The target was a bacterial cyclase.

Target sequence: MVRESPFGDSRGSKTKKEINVITLIARHQVADWDKWFAVYEEQRGQLAGMGVTGEAALRSTTDGNDVVVRHEFDSLEAAEEFIKQTENPEMAEALRAGGVDPDTLTMELFHCH

Starting minibinder sequence: MSEEERRRRIRRNLERALRFLERQQREVDEAERRGEGDPDLVEAKKGTVKFWLLLVERLLEAV

The predicted pose of the binder on its target:
């Protein structure tokens, strides 16, 4: 019996422009933009491997603690697994300690064309 | 690229991230122990590194 990996879903031949890149948009409030961003900046270059390439931190022009983080994945299954693995109380506690309000977190997936 | 090759690449990337995060955890724990740096920033880094460590570990189990 073969175990399925959420990271290995890509199928053989593809018939046209494939959905090979998935964008995760994570939006949340932070307690303090300057502290949150200093940590994000330190970490972003080394953690890009989990989200492929293409990361960005976006700051709302009307609420300086309203943040969007973009991550790229090379498959829908990888992105779905990422979201699944973040949904538990221990992760929420770690986010709060890191200055993210987990009660405000939304995550949405988009096909990148 | 074969499915097996893709999984091996993903596993290698996650293992690299894990080593980086484990080093970051040791560094932030040492900074806290020594009372170095801004305490609020040290606390924020501890939480963030813990989040990513937990996530990477779980993703590795799923590969």
């Amino acid at each position: 019996m073969v175990r399925e990996s959420p990271f290995g879903d890509s199928r053989g031949s593809k018939t046209k422009k494939e959905i090979n890149v998935i964008t995760l948009i994570a939006r949340h409030q932070v307690a303090d933009w300057d502290k949150w961003f200093a940590v994000y900046e330190e970490q972003r270059g080394q953690l890009a491997g989990m989200g492929v390439t293409g990361e960005a931190a976006l700051r709302s022009t009307t609420d300086g603690n309203d943040v969007v983080v973009r991550h790229e994945f090379d498959s829908l299954e990888a992105a779905e697994e990422f979201i699944k693995q973040t949904e538990n109380p221990e992760m929420a506690e770690a986010l709060r300690a890191g200055g993210v309000d987990p009660d405000t977190l939304t995550m949405e997936l988009f096909h990148c064309h | 690229m074969s499915e097996e090759e893709r999984r091996r690449r993903i596993r290698r990337n996650l293992e690299r991230a894990l080593r980086f995060l484990e080093r970051q955890q040791r560094e932030v724990d040492e900074a806290e122990r020594r009372g170095e740096g801004d305490p609020d920033l040290v606390e924020a880094k501890k939480g963030t590194v813990k989040f990513w460590l937990l996530l990477v570990e779980r993703l590795l189990e799923a590969v």

All structures and binding effects described here were computed, and only experiments could confirm them.

## Trial 1

Binder helix 2 received p.Leu41Val and p.Arg58Met, at residues that had packed against target Lys35 and Gln85, respectively. The pair was predicted to be deleterious and was not kept. Both replacements retained those partners, but binder Trp52 lost target Met50, and binder Leu54 lost target Glu90. Methionine lacks arginine's hydrogen-bonding group, a possible disadvantage beside a glutamine.

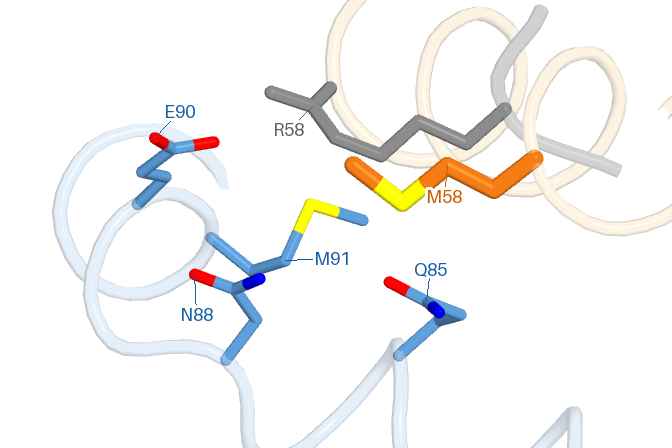
Binder p.Arg58Met near target Gln85, Asn88, Glu90 and Met91, with the old side chain gray, the new one orange and target residues blue. These views use one predicted model apiece and draw its polar contacts as dashes; the text counts only contacts that most of the models share.

## Trial 2

The mutations p.Gly47Met and p.Ala62Leu enlarged small residues of helix 2. Gly47 had grazed target Ala94, Ala97 and Gly98, while Ala62 had rested on target Pro6 and Glu81. The predicted effect was strongly deleterious, so the parent sequence remained the starting design. The variant could not be placed reliably on the target, leaving the cause unresolved.

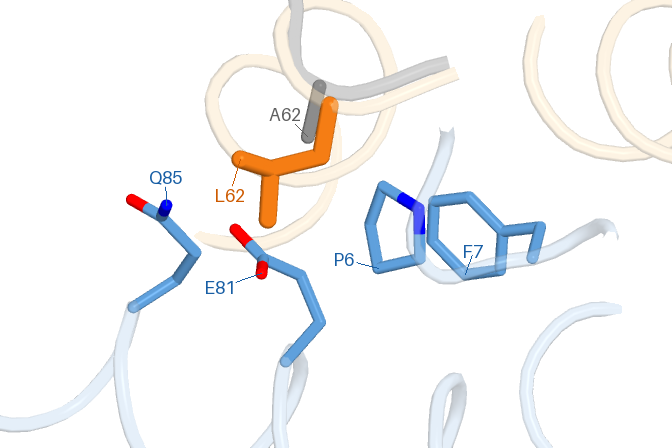
Binder p.Ala62Leu, laid onto the parent pose, near target Pro6, Phe7, Glu81 and Gln85.

## Trial 3

This trial combined p.Phe20Arg in helix 1 with p.Ala44Ile in helix 2. Phe20 had lain against target Gln43 and Gln46, and Ala44 had only just reached target Val39, Ala97 and Gly98. The combination was predicted to be beneficial and became the parent sequence. Arg20 stayed on Gln46, Ile44 packed against target Lys35, Val39 and Gly98, and binder Asp40 gained a salt bridge to Lys35. Isoleucine plausibly filled space that alanine had left open, although neither mutation was tested alone.

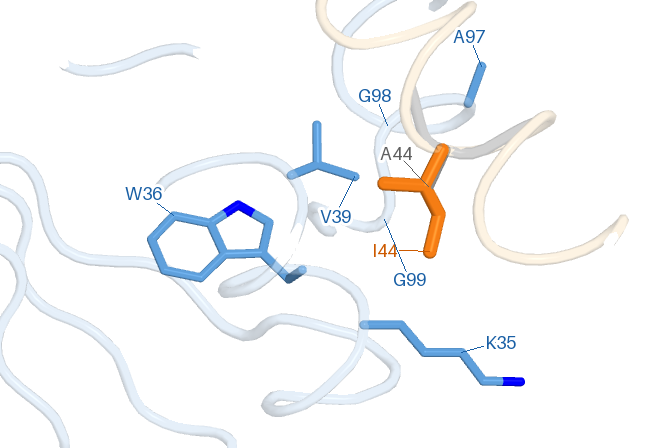
Binder p.Ala44Ile among target Lys35, Trp36, Val39, Ala97 and Gly98.

## Trial 4

Helix 2 received p.Asp40Arg, p.Val49Ile, p.Arg58Val and p.Leu59Met. On the target, Asp40 had paired with Lys35, Val49 had brushed Gln43, Arg58 had hydrogen-bonded to Gln85, and Leu59 had packed against Glu81 and Gln85. The set was predicted to be deleterious and was discarded. The binder adopted a different pose, with Arg40 lacking a stable partner, Ile49 grazing target Gln85, Val58 on target Glu42, and Met59 on target Ala94, Ala97 and Gly98. Reversing the charge facing Lys35 and removing the hydrogen bonds to Gln85 may have undermined the original arrangement.

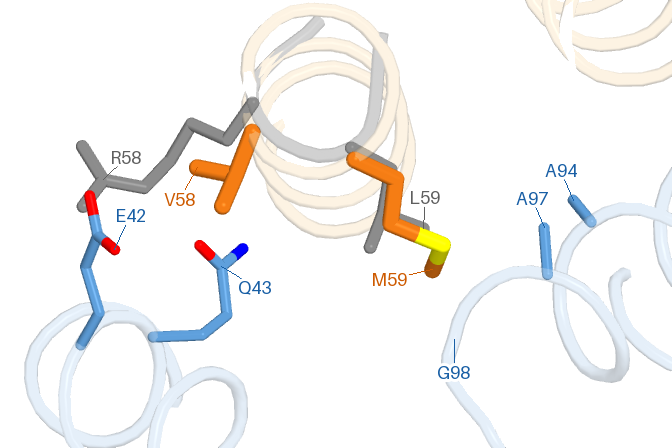
Binder p.Leu59Met and p.Arg58Val near target Glu42, Gln43, Ala94, Ala97 and Gly98, with the old binder laid onto the new pose.

## Trial 5

Binder Gln24 had hydrogen-bonded to target Gln46, and binder Leu55 had nestled among target Phe82, Gln85, Thr86 and Met91. Shortening them through p.Gln24Asn and p.Leu55Ser was predicted to be deleterious, and the parent sequence stood. In a shifted pose, Asn24 bonded to target Gln43 and Gln46, but Ser55 scarcely reached Phe82 and Met91. A small, polar serine probably left this largely hydrophobic site underfilled.

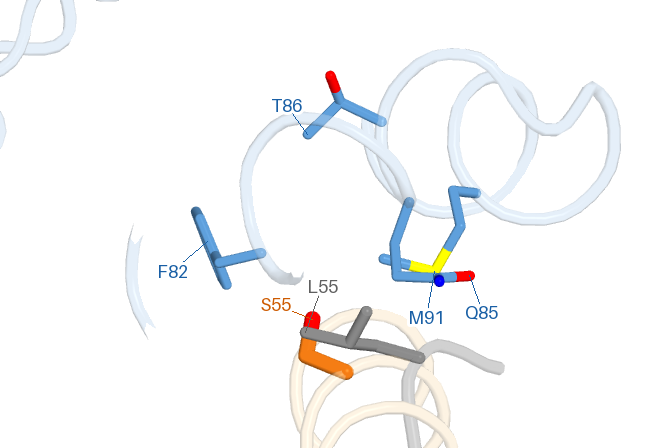
Binder p.Leu55Ser beside target Phe82, Gln85, Thr86 and Met91.

## Trial 6

The mutations p.Phe51Leu and p.Leu55Ile altered adjacent turns of helix 2. Phe51 had contacted target Thr86, Met91 and Leu95, and Leu55 had contacted target Phe82, Gln85, Thr86 and Met91. Though chemically conservative, the pair was predicted to be strongly deleterious and was rejected. Both positions lost Thr86, binder Trp52 lost Phe82, and binder Arg58 lost its hydrogen bond to the Gln85 backbone. This patch appeared to require a particular shape as well as hydrophobicity.

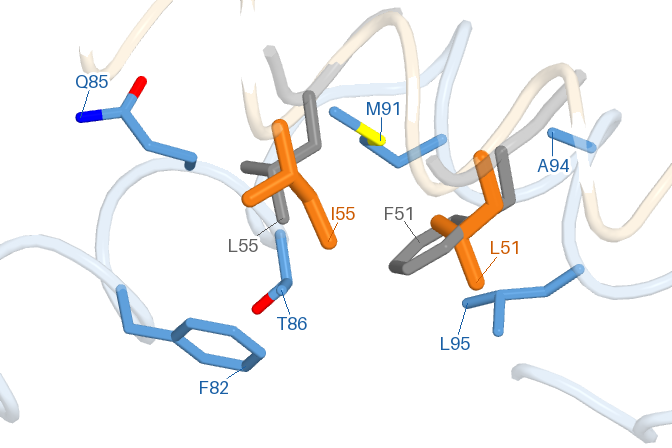
Binder p.Leu55Ile and p.Phe51Leu near target Phe82, Thr86, Met91 and Leu95.

## Trial 7

Here p.Leu41Val, at the residue facing target Lys35, was paired with p.Trp52Tyr, whose tryptophan had packed against target Leu47, Met50 and Phe82. The variant was predicted to be beneficial, and both mutations were carried forward. Val41 kept Lys35, while Tyr52 kept Leu47 and Met50 but gave up Phe82. Binder Leu55 now reached Met50, and binder Asp38 formed a salt bridge with Lys35. The smaller ring may have let the helix settle more favorably, though its contribution was not isolated.

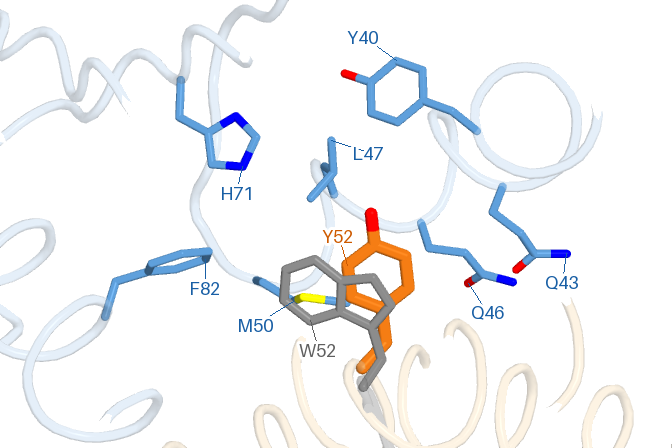
Binder p.Trp52Tyr near target Gln43, Leu47, Met50 and Phe82.

## Trial 8

Binder Gly47, lightly touching target Ala94, Ala97 and Gly98, and binder Tyr52, resting on target Leu47 and Met50, underwent p.Gly47Leu and p.Tyr52Ile. These mutations were predicted to be strongly deleterious and were dropped. No dependable pose emerged, so the contacts could not show whether either mutation or their combination was responsible.

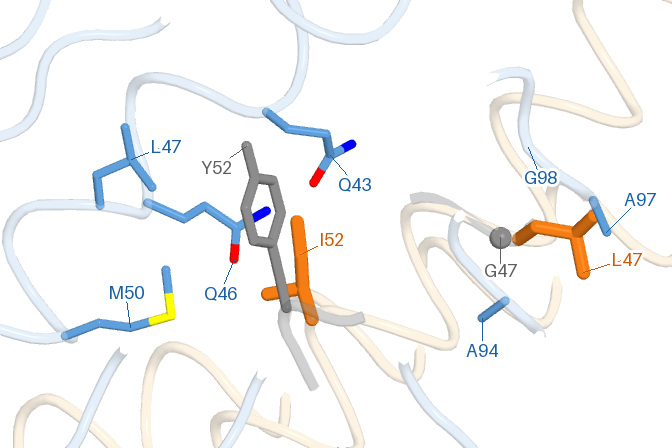
Binder p.Tyr52Ile and p.Gly47Leu near target Leu47, Met50, Ala94, Ala97 and Gly98.

## Trial 9

Larger side chains were introduced by p.Ile10Trp in helix 1 and p.Thr48Leu in helix 2, where the old residues had touched target Phe7 and Val39, respectively. The change was predicted to be deleterious and was not adopted. Trp10 hydrogen-bonded to the backbone of target Met50 and packed against that residue and target Gly51, Ala78 and Glu81. Leu48 added target Gly98. However, binder Gln24 lost a hydrogen bond to target Gln43, and binder Lys45 lost packing against target Glu42, suggesting that the extra bulk disturbed the fit elsewhere.

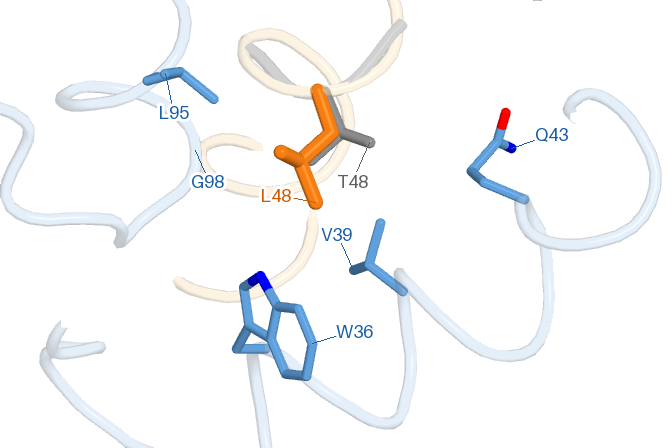
Binder p.Thr48Leu near target Trp36, Val39, Gln43, Leu95 and Gly98.

## Trial 10

This trial introduced p.Lys45Glu and p.Leu55Pro. Lys45 had packed on target Val39 and formed a salt bridge with target Glu42, while Leu55 had contacted target Met50, Phe82, Gln85, Thr86 and Met91. A strongly deleterious effect was predicted, and the parent sequence was retained. The pose moved, placing Glu45 near the like-charged target Glu81, and Pro55 against target Val39 and Gln43. Charge reversal and proline's tendency to break helices could both have contributed.

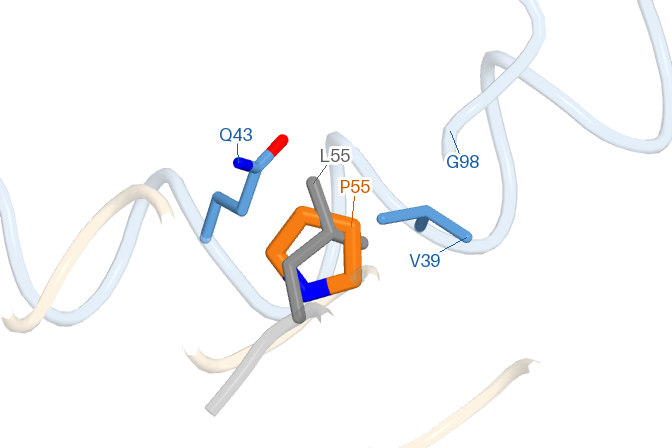
Binder p.Leu55Pro near target Val39, Gln43 and Gly98, with the old binder laid onto the new pose.

## Trial 11

The mutation p.Ser2Val, at a terminal residue with no lasting target contact, accompanied p.Arg58Met, at the arginine hydrogen-bonded to target Gln85. Together they were predicted to be deleterious, and neither was kept. Val2 remained unengaged. Met58 packed against target Gln85, Asn88 and Met91 without the hydrogen bond, and binder Tyr52 and Leu55 lost target Met50. Position 58 was the likelier cause, consistent with trials 1 and 4, which had also removed this arginine.

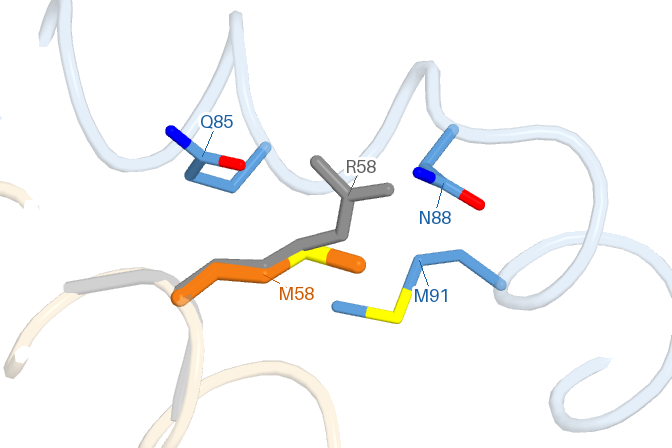
Binder p.Arg58Met beside target Gln85, Asn88 and Met91.

## Trial 12

Helix 1 received p.Glu3Gly and p.Ile10Met. Glu3 had sat near the like-charged target Asp9, and Ile10 had packed against target Phe7. The pair was predicted to be neutral, leaving the parent sequence unchanged. Gly3 made no persistent contact, and Met10 moved onto target Met50. Any relief of repulsion may have been too small to matter, or offset by glycine's low helix propensity.

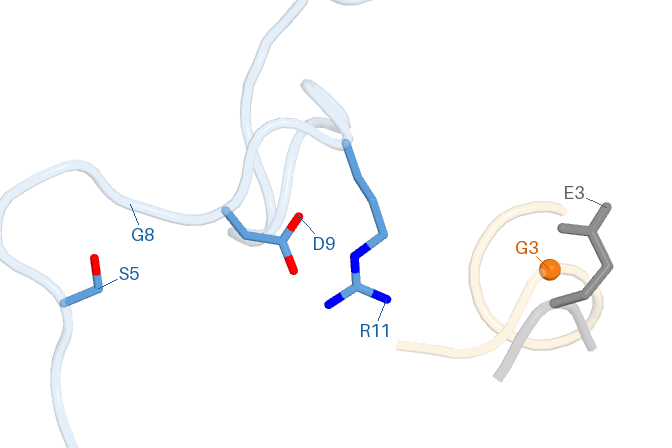
Binder p.Glu3Gly near target Ser5, Gly8, Asp9 and Arg11.

## Trial 13

Aromatic residues entered helix 2 through p.Leu54Phe and p.Ala62Tyr. Leu54 had lain on target Glu90 and Met91, while Ala62 had touched target Glu81 and made a backbone hydrogen bond to target Arg3. The variant was predicted to be deleterious and was set aside. Phe54 contacted target Gln85, Asn88 and Met91, and Tyr62 packed on target Pro6 and hydrogen-bonded to Glu81. Binder Leu55, however, lost target Met50 and Met91, so the new contacts may have come at the expense of central packing.

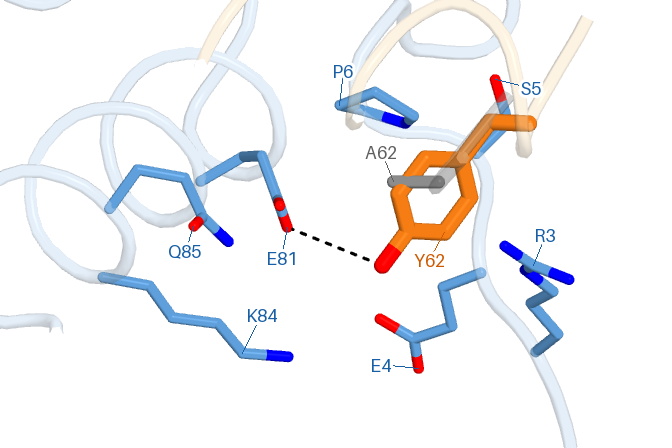
Binder p.Ala62Tyr near target Arg3, Pro6, Glu81 and Gln85.

## Trial 14

This trial combined p.Gln24Ser, p.Val28Ala and p.Asp29Phe in helix 1 with p.Val56Ala in helix 2. Gln24 had hydrogen-bonded to target Gln43, Val56 had touched target Met50, and Val28 and Asp29 had no regular target partners. The set was predicted to be beneficial and became the parent sequence. Ser24 and Ala56 preserved their contacts, while Ala28 and Phe29 stayed off the target. Binder Leu14 regained Met50 and binder Val49 packed against Gln43, although binder Glu27 approached the like-charged target Glu42. Smaller side chains may have allowed closer seating, but no single mutation could be credited.

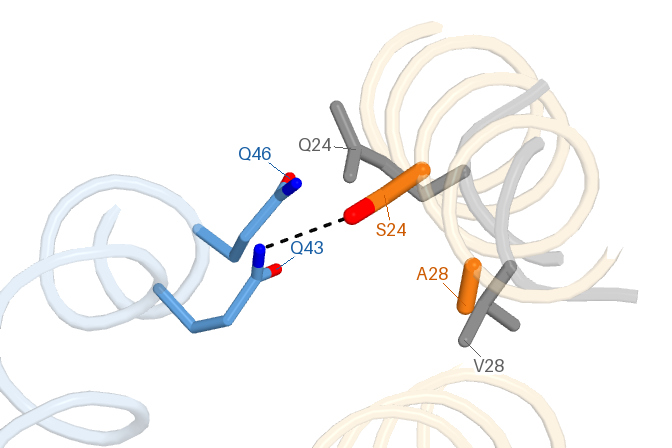
Binder p.Gln24Ser and p.Val28Ala near target Gln43 and Gln46.

## Trial 15

The reversions p.Ser24Gln and p.Val41Leu replaced the serine bonded to target Gln43 and the valine packed on target Lys35. They were predicted to be deleterious, so Ser24 and Val41 stayed. The longer residues kept the same partners, but the pose shifted, separating binder Ala17 from target Gly49, and binder Ala56 from target Met50. At least one of these positions seemed better suited to the shorter side chain.

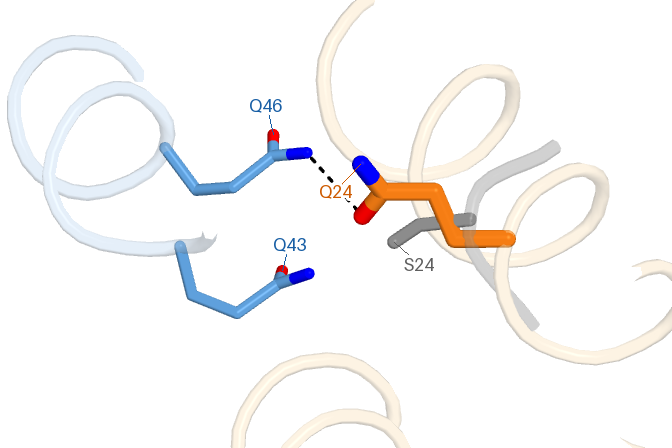
Binder p.Ser24Gln beside target Gln43 and Gln46.

## Trial 16

The mutations p.Asn13Asp and p.Asp40Glu affected a helix 1 residue skimming target Gly49 and the aspartate paired with target Lys35. Their predicted effect was neutral, and they were not carried forward. Asp13 remained marginal, and Glu40 preserved both packing and salt bridge, suggesting that charge mattered more than length at position 40.

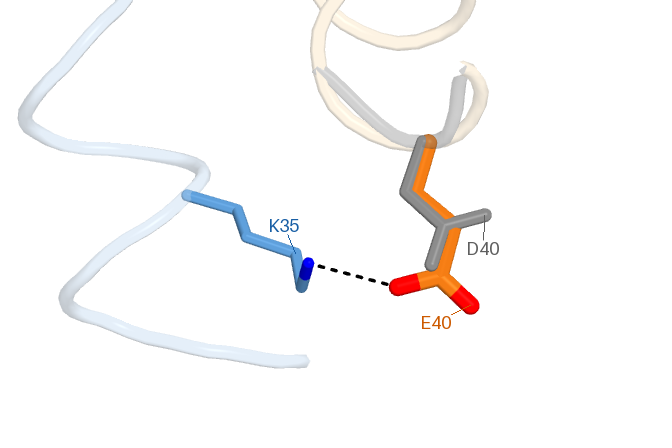
Binder p.Asp40Glu facing target Lys35.

## Trial 17

Binder Gly47 had made glancing contact with target Ala94, Ala97 and Gly98, and binder Tyr52 had packed against target Leu47 and Met50. Introducing p.Gly47Phe and p.Tyr52Asn was predicted to be neutral, and the parent sequence was kept. Phe47 packed on Ala94 and Ala97, Asn52 retained only Met50, and binder Lys50 lost Ala94. Gains and losses may have balanced. Neither bulk at position 47 nor loss of the ring at 52 was therefore enough to explain the outcomes of trials 2 and 8.

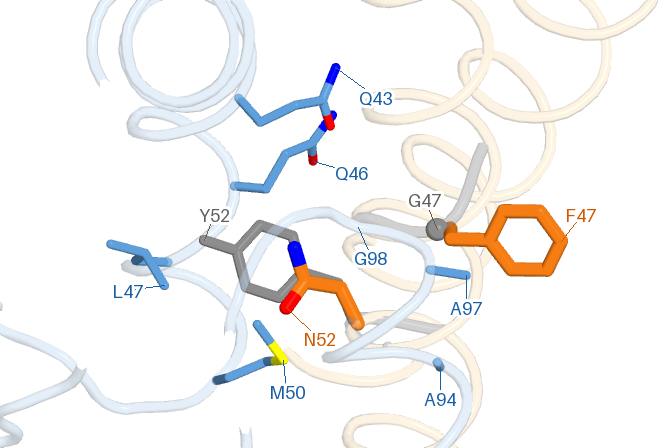
Binder p.Tyr52Asn and p.Gly47Phe near target Leu47, Met50, Ala94 and Ala97.

## Final design

The best design came from trial 14 and carried p.Phe20Arg, p.Gln24Ser, p.Val28Ala, p.Asp29Phe, p.Leu41Val, p.Ala44Ile, p.Trp52Tyr and p.Val56Ala. It was predicted to be a large improvement on the starting design, with a confidently modelled interface.

Final sequence: MSEEERRRRIRRNLERALRRLERSQREAFEAERRGEGDPDVVEIKKGTVKFYLLLAERLLEAV

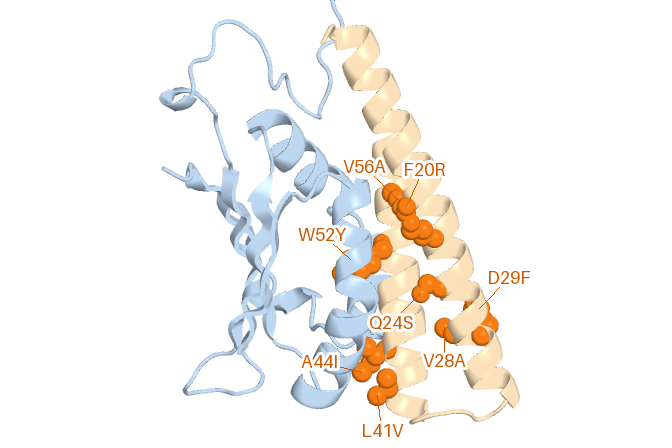
The final complex, with the target pale blue, the binder pale orange and side chains that differ from the start shown as orange spheres.

The predictions favored an interface carried mainly by binder helix 2, with Phe51 and Leu55 fitted to the target surface formed by Met50, Phe82, Thr86, Met91 and Leu95. Binder Tyr52 and a small Ala56 adjoined target Met50, while the branched, hydrophobic Ile44 and Val41 lay against target Lys35, with Ile44 also covering Val39. Around this packing, the preferred binder had acidic residues at 38 and 40 for target Lys35, Lys45 for target Glu42, Arg58 to hydrogen-bond with target Gln85, and a short, polar Ser24 for target Gln43.

Because mutations were tested in groups, these preferences remained inferences. The predictions argued against variants that replaced binder Leu55 or Arg58, reversed the charge at 40 or 45, or enlarged position 62. Added bulk was favored in the variant carrying Ile44, but not where it coincided with the loss of established packing or hydrogen bonds.